# Mutations in an antibody Fv designed against universal stress protein MJ0531

The target was universal stress protein MJ0531 from Parachlamydia acanthamoebae.

Target sequence: MIKKILVAYDGEQSHSAFLFGLDMAKKFDAEIEILSIVRILEPPEDVETRDNLEKGKDHYEKFFKLLRHEARSHGLRIKTEIALGHPAEQIIHWAEKKKVDVIILGPQTKNTLGQWLLGSIPDRVVHHAPCTVIVVKPDHHKS

Starting Fv, numbered sequentially along each chain: VH: EVQLQQSGPELVKPGASVKVSCKASGYTFTNDDTYWVKQNHGESLEWIAYIFDPVDRTFYNQKFQGKATVTLDKSSSTAFMHLNSLTSEDSAVYYCARQSSDSDFWGQGTLVTVSA VL: QAVVTQESALTTSPGETVTLTCRSSTGAFAGGYSVNWVQEKPDHLFSGLIGVKNKRYPGVPARFSGSLTGDKAVLTITGAQTEDEAIYFCALDLDFVFVFGGGTKLTVL

Modelled complex:
Amino acid sequence: MIKKILVAYDGEQSHSAFLFGLDMAKKFDAEIEILSIVRILEPPEDVETRDNLEKGKDHYEKFFKLLRHEARSHGLRIKTEIALGHPAEQIIHWAEKKKVDVIILGPQTKNTLGQWLLGSIPDRVVHHAPCTVIVVKPDHHKS
Amino acid sequence: EVQLQQSGPELVKPGASVKVSCKASGYTFTNDDTYWVKQNHGESLEWIAYIFDPVDRTFYNQKFQGKATVTLDKSSSTAFMHLNSLTSEDSAVYYCARQSSDSDFWGQGTLVTVSA
Amino acid sequence: QAVVTQESALTTSPGETVTLTCRSSTGAFAGGYSVNWVQEKPDHLFSGLIGVKNKRYPGVPARFSGSLTGDKAVLTITGAQTEDEAIYFCALDLDFVFVFGGGTKLTVL
């Protein structure tokens, strides 16, 4: 029984995954949470690094306003979270912490033949996630 | 120094349309948001519309849905608001504003007077 | 429909601390919603003072500060100056649905 859905959101490229997650949450009457990760390569040490982290959080907070607005227009409430660290590790950690039933990821790169390939982050999540993972390809239909 | 220069006052008849412009100077438009506000009789403020620039998405106050249409021309650094089917209730001062994490700059206002 | 309420007028003196309040009819500012503060000086001169998370915009004097207390937003002017005489609006941002208060006219005598 699907009751908790986690969507990994990294901006415009992930919007199809978000819409898919909303539709799934509605159909299963499930909770949905949106997770965005501000990437850090090593622990912050100075003020400039701290300022860049705050700008990264502000960036996702603006997108979260958009996502909440869209969810409300579909009669749904969403929870949102920003984590710091490596995206794949944080996605897996959050899915474990919240006992998530499904992880939904955005699209990845194409090869020179136009075929979709998993990037390093979705690939790692698929291999190590504690639950079902759905990778949503871009929707060509645009409203 | 950033400044928003709006088009001049408009005196129009009921049923007419107006197009208000809002030109940014001091830098080229970036991914800042633009929004429009109506000031009734020099006192109360009403939000009209908001352009969320990162994804070129526009949000309207339901009260103004069908009344106002806003657009942004990034090449000229100019935002536009079109008001249609004007009535005396539309007489007001209209402001554009640009918002970022570091600023909330407003234009000088455009007076629209609808008179028979 | 959310309604945002402010004092219509307040009077203070130079050097005094004054607080302006902003209340929502829904009674809560929890849940990530933003309150913005905007100043209107004479001749329709509008500028933002306080933005997301009660952060003061760069260039705004340090005597201005914003806070949230229970079900209200507060703008504090610590050590008011004569040039602070203006109308102050708060705006509740319900994720691109904005509701302005009626504005508070501050007189500094």
């Amino acid at each position: 029984m699907i009751k908790k859905i986690l969507v990994a959101y990294d901006g415009e490229q992930s919007h199809s995954a978000f819409l898919f997650g909303l539709d799934m949450a509605k159909k299963f009457d499930a909770e949905i949470e949106i997770l965005s990760i501000v990437r850090i390569l090593e622990p912050p040490e100075d003020v400039e690094t701290r300022d860049n982290l705050e700008k990264g959080k502000d960036h996702y907070e603006k997108f979260f306003k958009l996502l909440r607005h869209e969810a409300r227009s579909h009669g749904l409430r969403i929870k949102t979270e920003i984590a710091l660290g490596h995206p794949a590790e944080q996605i897996i950690h959050w899915a474990e912490k919240k006992k998530v039933d499904v992880i939904i990821l955005g699209p990845q790169t194409k090869n020179t033949l136009g075929q979709w390939l998993l990037g390093s982050i979705p690939d790692r999540v698929v291999h190590h996630a504690p639950c079902t993972v759905i990778v949503v390809k871009p929707d060509h239909h645009k409203s | 120094e950033v400044q928003l220069q709006q088009s001049g006052p408009e005196l129009v008849k009921p049923g007419a349309s107006v197009k208000v412009s809002c030109k940014a100077s001091g830098y080229t438009f970036t991914n800042d948001d633009t929004y429009w506000v109506k000031q009734n009789h020099g006192e109360s403020l009403e939000w009209i519309a908001y352009i969320f620039d990162p994804v070129d998405r526009t949000f309207y106050n339901q009260k103004f849905q069908g009344k106002a249409t806003v657009t942004l021309d990034k090449s000229s650094s100019t935002a536009f608001m079109h008001l249609n089917s004007l009535t005396s209730e539309d007489s007001a001062v209209y402001y554009c504003a640009r918002q970022s994490s570091d600023s909330d700059f407003w234009g000088q206002g455009t007076l629209v007077t609808v008179s028979a | 429909q959310a309604v945002v309420t402010q004092e219509s007028a307040l009077t203070t003196s130079p050097g005094e601390t004054v607080t302006l309040t902003c209340r929502s009819s829904t009674g809560a500012f929890a849940g990530g919603y933003s309150v913005n503060w905007v100043q209107e000086k004479p001749d329709h001169l509008f500028s933002g003072l306080i933005g997301v998370k009660n952060k003061r915009y760069p260039g705004v004097p340090a005597r201005f500060s914003g806070s949230l207390t229970g079900d209200k937003a507060v703008l504090t002017i610590t050590g008011a100056q004569t040039e602070d005489e203006a109308i102050y609006f708060c705006a509740l941002d319900l994720d691109f649905v904005f509701v302005f208060g009626g504005g508070t006219k501050l007189t500094v005598l």

All structures and effects were judged by computational prediction, and nothing was measured in a laboratory.

## Heavy-chain T34S with light-chain G32H and S34D

Combining heavy-chain T34S with light-chain G32H and S34D was predicted to boost binding, and the variant became the current lead. None of the original residues had consistently touched the target. Light-chain His32 now lay against target Arg68 and hydrogen-bonded to it, while light-chain Asp34 formed a salt bridge with target Lys65. Light-chain Lys53 also gained a bridge to target Asp58, but heavy-chain Ser34 stayed unengaged. The added polar contacts plausibly helped, although no mutation was tested alone.

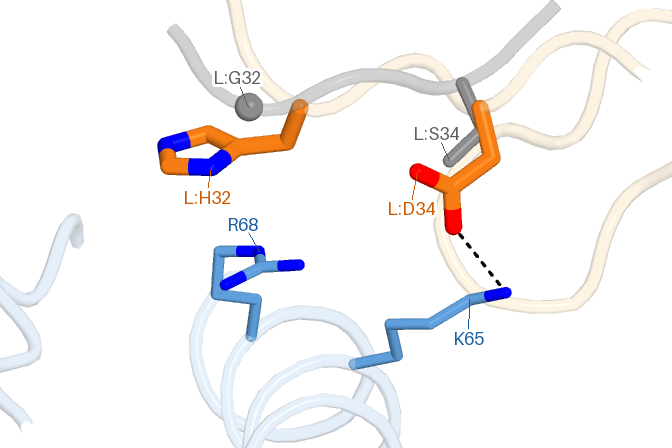
Light-chain G32H and S34D, with old side chains gray, new ones orange, and target Lys65 and Arg68 blue. The close-ups each come from a single predicted structure, whose polar contacts are dashed; the description keeps to bonds found in a majority of the models.

## Heavy-chain F52Y and F59A with light-chain F96Y

The variant carrying heavy-chain F52Y and F59A with light-chain F96Y ranked far lower than the current lead. All three phenylalanines had packed around target Leu66, and the altered Fv could not be placed reliably. Adding two hydroxyls and removing a ring may have disrupted this hydrophobic cluster.

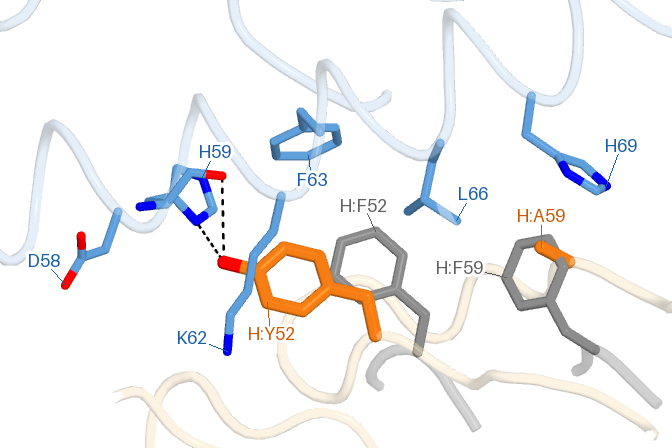
Heavy-chain F52Y and F59A with target Lys62, Phe63, Leu66 and His69.

## Light-chain Y33Q and F98W

Light-chain Y33Q and F98W together outperformed the current lead in silico and were carried forward. Neither position made a persistent target contact before or after. Light-chain Lys53 gained packing against target Glu61, suggesting an indirect adjustment, but the contacts offered no firm explanation.

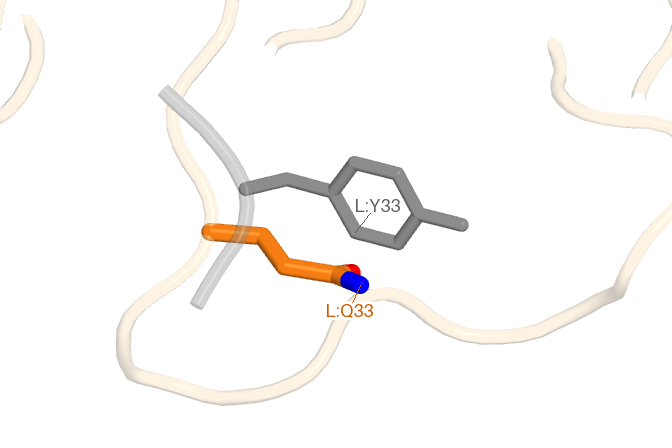
Light-chain Y33Q, with no target residue near enough to draw.

## Light-chain L94P

The calculation strongly disfavored light-chain L94P. Leucine had only grazed target Arg72, and proline made no lasting contact. Other contacts rearranged: heavy-chain Tyr50 lost its hydrogen bond to target Lys62, heavy-chain Val55 exchanged target Phe63 for His15, and light-chain Asp95 lost packing against target Lys65 while gaining a hydrogen bond to His69. Proline restricts the backbone and may have distorted CDR-L3.

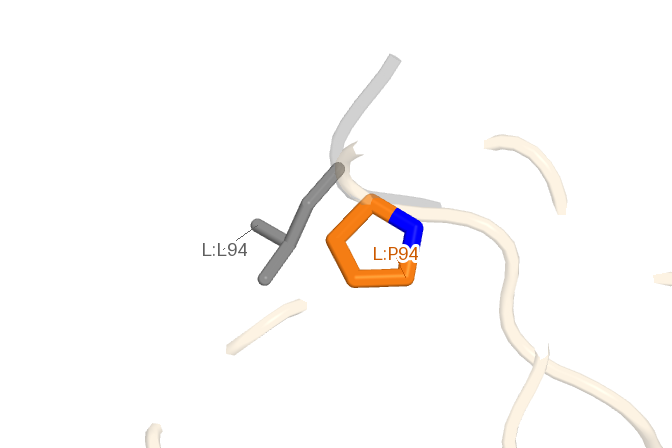
Light-chain L94P, with no target residue within drawing range.

## Heavy-chain Y50W and F59D

Heavy-chain Y50W with F59D was predicted to be severely damaging. Tyr50 had hydrogen-bonded to target Lys62, and Phe59 had rested against target His69. No dependable complex emerged, but losing the tyrosine hydroxyl or replacing a packing ring with a small acid could each have contributed.

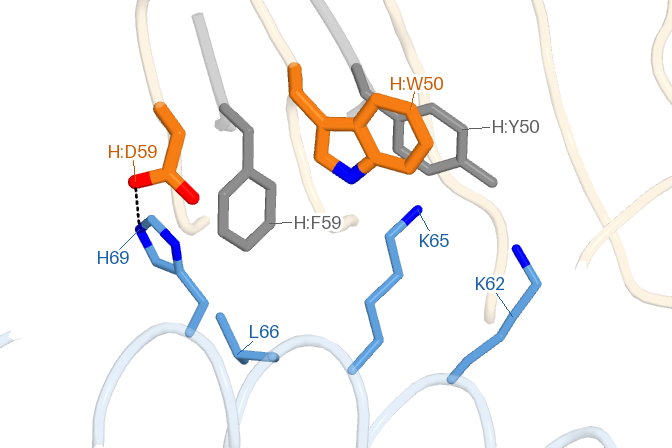
Heavy-chain Y50W and F59D with target Lys62, Lys65, Leu66 and His69.

## Heavy-chain D102Y with light-chain D34R

Pairing heavy-chain D102Y with light-chain D34R was predicted to diminish binding sharply. The aspartates had formed salt bridges with target Lys55 and Lys65, respectively. The new geometry was uncertain, but neither replacement could retain those bridges, and arginine probably repelled Lys65.

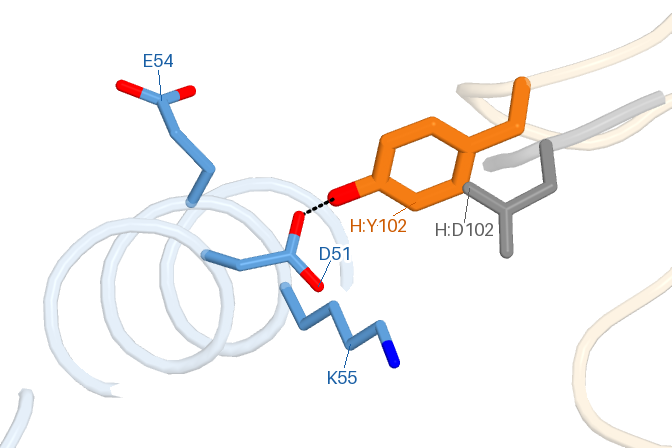
Heavy-chain D102Y with target Asp51, Glu54 and Lys55.

## Light-chain D95W

Light-chain D95W alone ranked far below the current lead. Asp95 had nestled among target Lys65, Arg68 and Arg72, forming salt bridges with both arginines. Although the variant's placement was unresolved, a bulky, neutral indole seemed poorly suited to this basic patch.

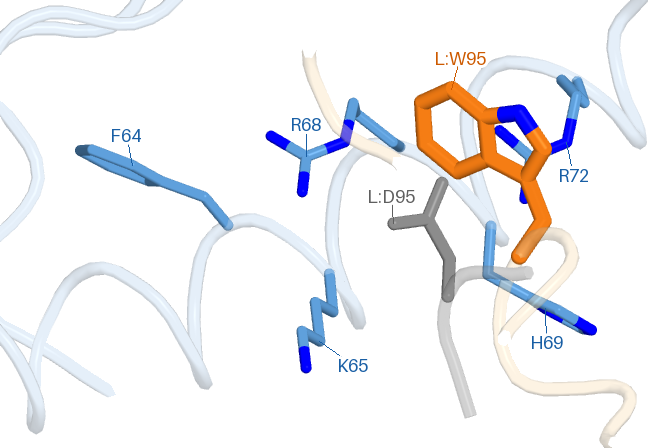
Light-chain D95W laid onto the earlier pose, with target Lys65, Arg68, His69 and Arg72.

## Heavy-chain F52K with light-chain L94N

With heavy-chain F52K and light-chain L94N, the Fv greatly underperformed in silico. Heavy-chain Phe52 had packed against target Lys62, Phe63 and Leu66, whereas light-chain Leu94 had merely brushed target Arg72. New contacts could not be assigned. Lysine would bring positive charge to a largely nonpolar surface beside target Lys62, though the light-chain mutation could also have mattered.

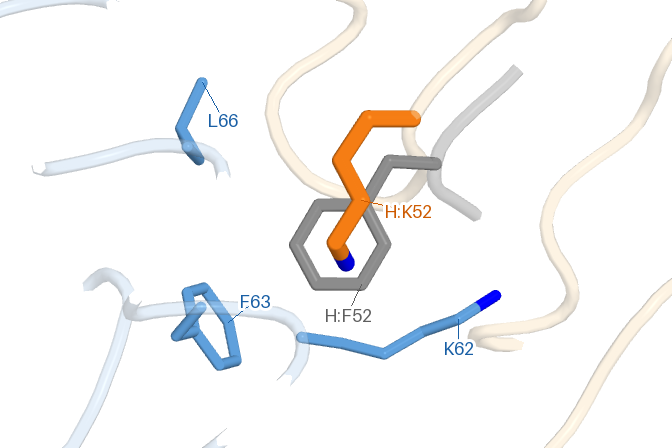
Heavy-chain F52K with target Lys62, Phe63 and Leu66.

## Heavy-chain F59N and D102Y

Heavy-chain F59N plus D102Y was heavily disfavored by the calculation. The mutations removed the ring lying against target His69 and the carboxylate paired with target Lys55. Either loss might have been responsible, and no trustworthy structure was available to distinguish them.

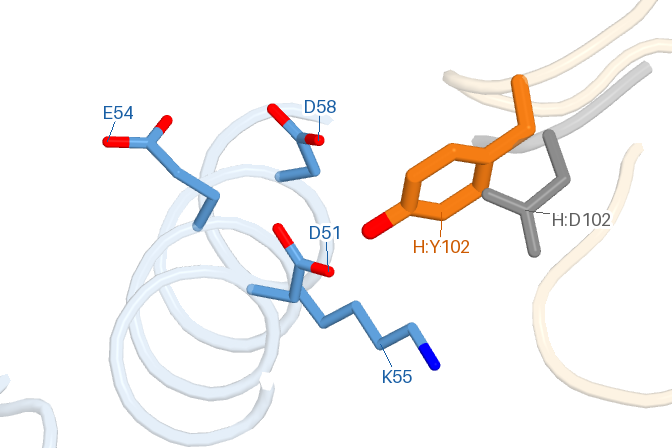
Heavy-chain D102Y with target Asp51, Glu54, Lys55 and Asp58.

## Heavy-chain R57M with light-chain D34K and K53A

A large loss of binding was predicted for heavy-chain R57M with light-chain D34K and K53A. The original residues had made salt bridges to target Glu70, Lys65 and Glu61, respectively. The variant had no well-defined orientation, perhaps because neutralizing two charges and reversing a third spoiled the electrostatic match.

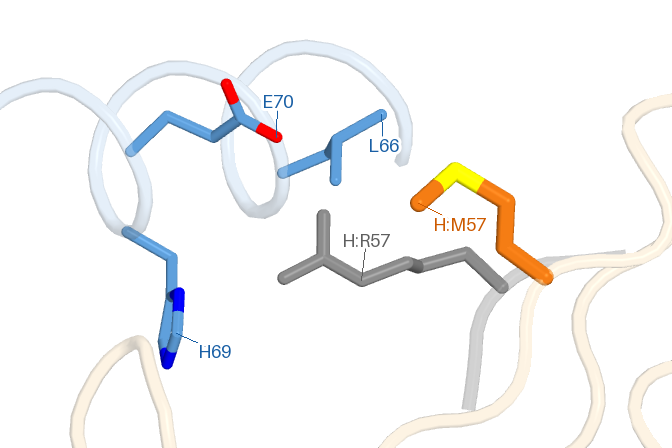
Heavy-chain R57M superimposed on the earlier pose, with target Leu66, His69 and Glu70.

## Heavy-chain P54E

Heavy-chain P54E ranked higher, and this variant became the current lead. Glutamate preserved proline's packing against target His59 and Phe63 and added a hydrogen bond to His59. Its methylenes and polar tip appeared to suit this mixed surface, although a freer backbone may also have helped. Light-chain Asp95 gained a backbone hydrogen bond with target His69. The improvement came despite lost links from heavy-chain Tyr50 and Asp102 to target Lys62 and Lys55, and lost packing between light-chain Lys53 and target Glu61.

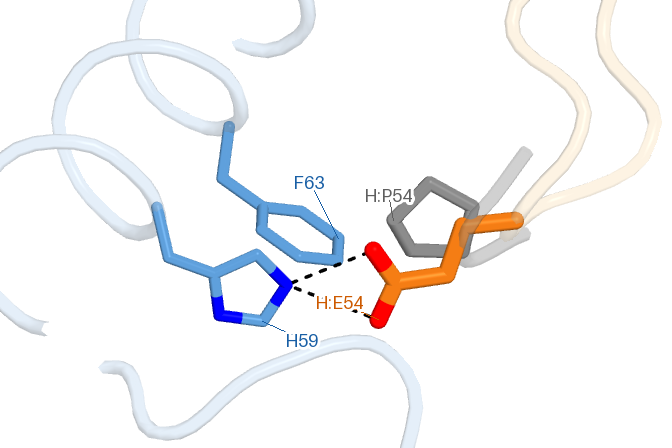
Heavy-chain P54E with target His59 and Phe63.

## Heavy-chain Y50W with light-chain D95S

Heavy-chain Y50W combined with light-chain D95S ranked far lower than the current lead. Heavy-chain Tyr50 now only skimmed target Lys62, but light-chain Asp95 still bridged target Arg68 and Arg72. The modelled complex was unreliable. Losing the negative charge was a likely cause, with crowding by tryptophan also possible.

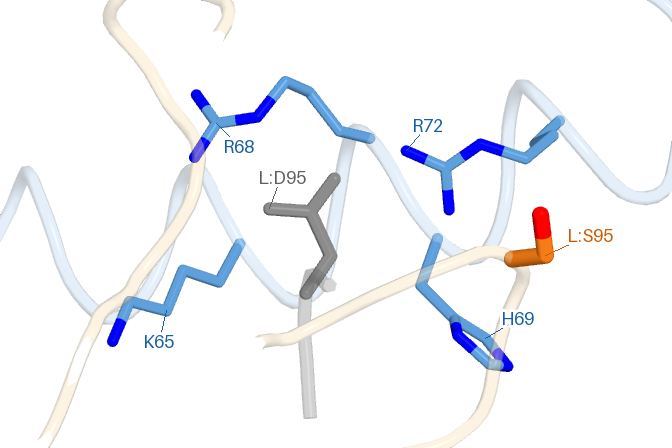
Light-chain D95S overlaid on the earlier pose, with target Lys65, Arg68, His69 and Arg72.

## Heavy-chain Y50E, F52W and R57N

Heavy-chain Y50E, F52W and R57N were jointly predicted to be highly damaging. Tyr50 had been marginal, but Phe52 and Arg57 had both covered target Leu66, and Arg57 had paired with target Glu70. Without a credible placement, poor fit of the larger ring and loss of the salt bridge remained tentative explanations.

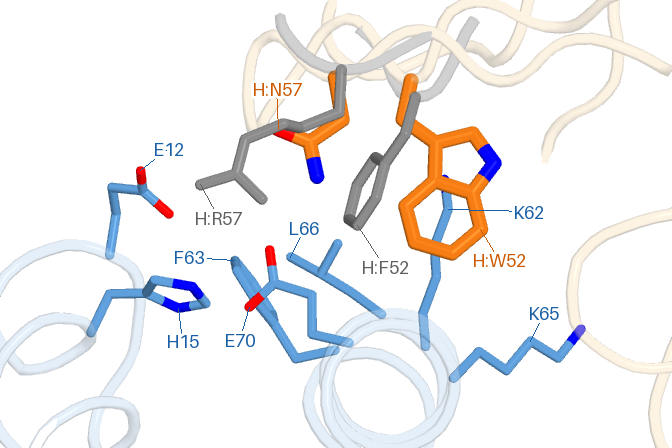
Heavy-chain F52W and R57N laid onto the earlier pose, with target Lys62, Phe63, Leu66 and Glu70.

## Heavy-chain R57K with light-chain K53Y and D95R

The variant with heavy-chain R57K and light-chain K53Y and D95R underperformed in silico by a wide margin. Its contacts were indeterminate. R57K conserved the charge that had faced target Glu70, but K53Y removed the partner of target Asp58 and Glu61. D95R put a positive charge where an acid had engaged target Arg68 and Arg72, probably causing repulsion.

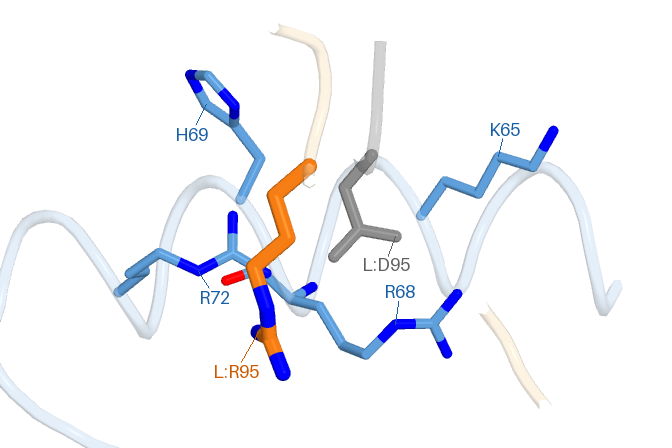
Light-chain D95R superimposed on the earlier pose, with target Lys65, Arg68, His69 and Arg72.

## Light-chain Y57L

Light-chain Y57L was predicted to be tolerated, ranking about level with the current lead, and was not retained. Neither side chain steadily engaged the target. New packing between heavy-chain Ser101 and target Asp58 brought no evident advantage.

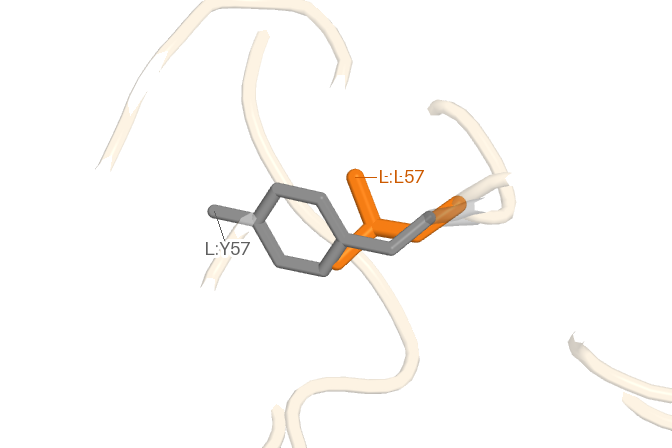
Light-chain Y57L, with no target residue close enough to show.

## Light-chain D95N

Light-chain D95N was predicted to diminish binding. Asparagine kept the packing against target Lys65 and Arg68 and the backbone hydrogen bond with His69, and also packed against His69. However, the salt bridges to target Arg68 and Arg72 disappeared. Because asparagine and aspartate are similar in size, this comparison pointed to the charge itself as important.

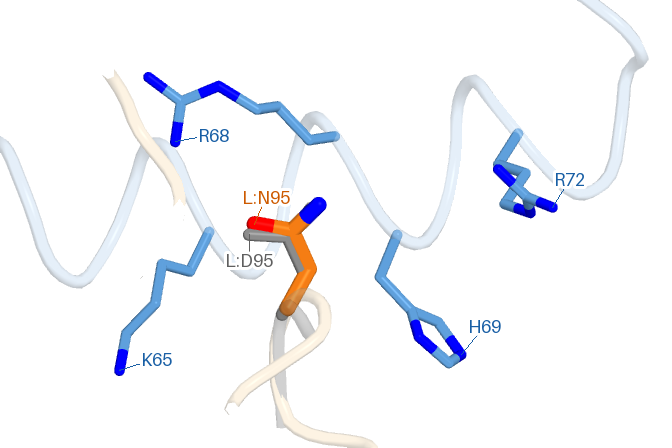
Light-chain D95N with target Lys65, Arg68, His69 and Arg72.

## Heavy-chain D32L with light-chain A28P and L94D

Heavy-chain D32L with light-chain A28P and L94D left the ranking essentially unchanged and was not adopted. The first two positions remained without regular target contacts, and light-chain Asp94, like leucine, scarcely reached target Arg72. Light-chain His32 lost its hydrogen bond to target Arg68, and light-chain Asp34 its bridge to target Lys65. The contacts did not explain why these losses were tolerated.

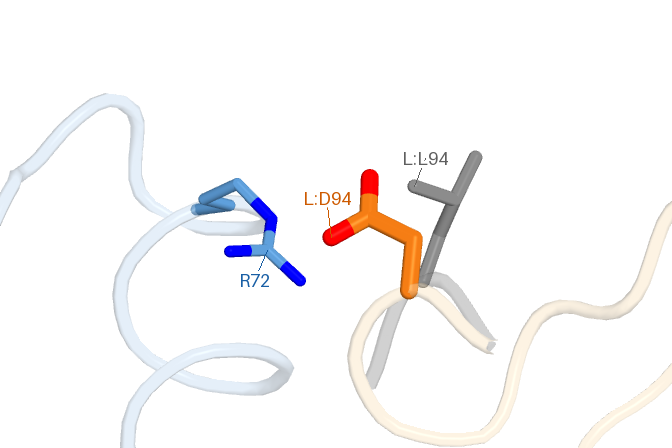
Light-chain L94D with target Arg72.

## The final design and what the predictions favored

The best design was the variant that introduced heavy-chain P54E. It also carried heavy-chain T34S and light-chain G32H, Y33Q, S34D and F98W, ranked far higher than the starting Fv, and had a confidently predicted interface.

Final Fv: VH: EVQLQQSGPELVKPGASVKVSCKASGYTFTNDDSYWVKQNHGESLEWIAYIFDEVDRTFYNQKFQGKATVTLDKSSSTAFMHLNSLTSEDSAVYYCARQSSDSDFWGQGTLVTVSA VL: QAVVTQESALTTSPGETVTLTCRSSTGAFAGHQDVNWVQEKPDHLFSGLIGVKNKRYPGVPARFSGSLTGDKAVLTITGAQTEDEAIYFCALDLDFVWVFGGGTKLTVL

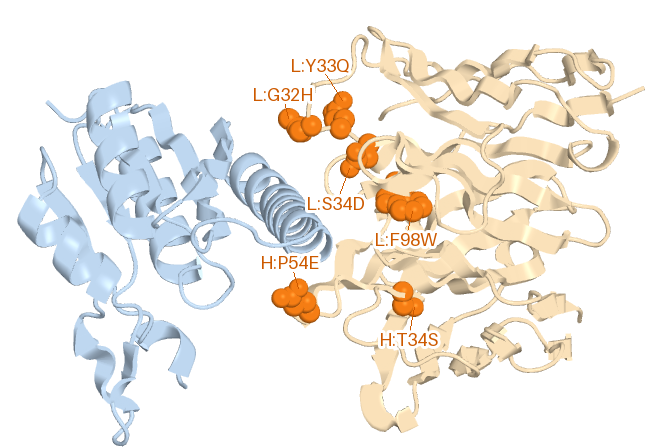
The final complex, with the target pale blue, the binder pale orange and side chains that differ from the start as orange spheres.

The predictions favored a hydrophobic center bordered by complementary charges on this mostly helical site. Heavy-chain Phe52, Val55 and Phe59 and light-chain Phe96 covered the surface around target Phe63, Leu66 and His69. At its edge, glutamate was preferred to proline at heavy-chain position 54, where it both packed and hydrogen-bonded to target His59.

The clearest charge preference was for light-chain Asp95 opposite target Arg68 and Arg72. Further acids met the target's lysines: heavy-chain Asp33 at Lys62, and light-chain Asp34 and Asp93 at Lys65. Light-chain His32 added a polar contact with target Arg68. Basic residues matched the acidic flanks, with heavy-chain Arg57 at target Glu70 and light-chain Lys53 and Lys55 at the patch formed by target Asp58 and Glu61.

Single mutations argued against a neutral or bulky residue at light-chain position 95 and against proline at 94. Replacing the central phenylalanines, or placing positive charges opposite the target's basic patch, was also disfavored, although that evidence came only from combined mutations.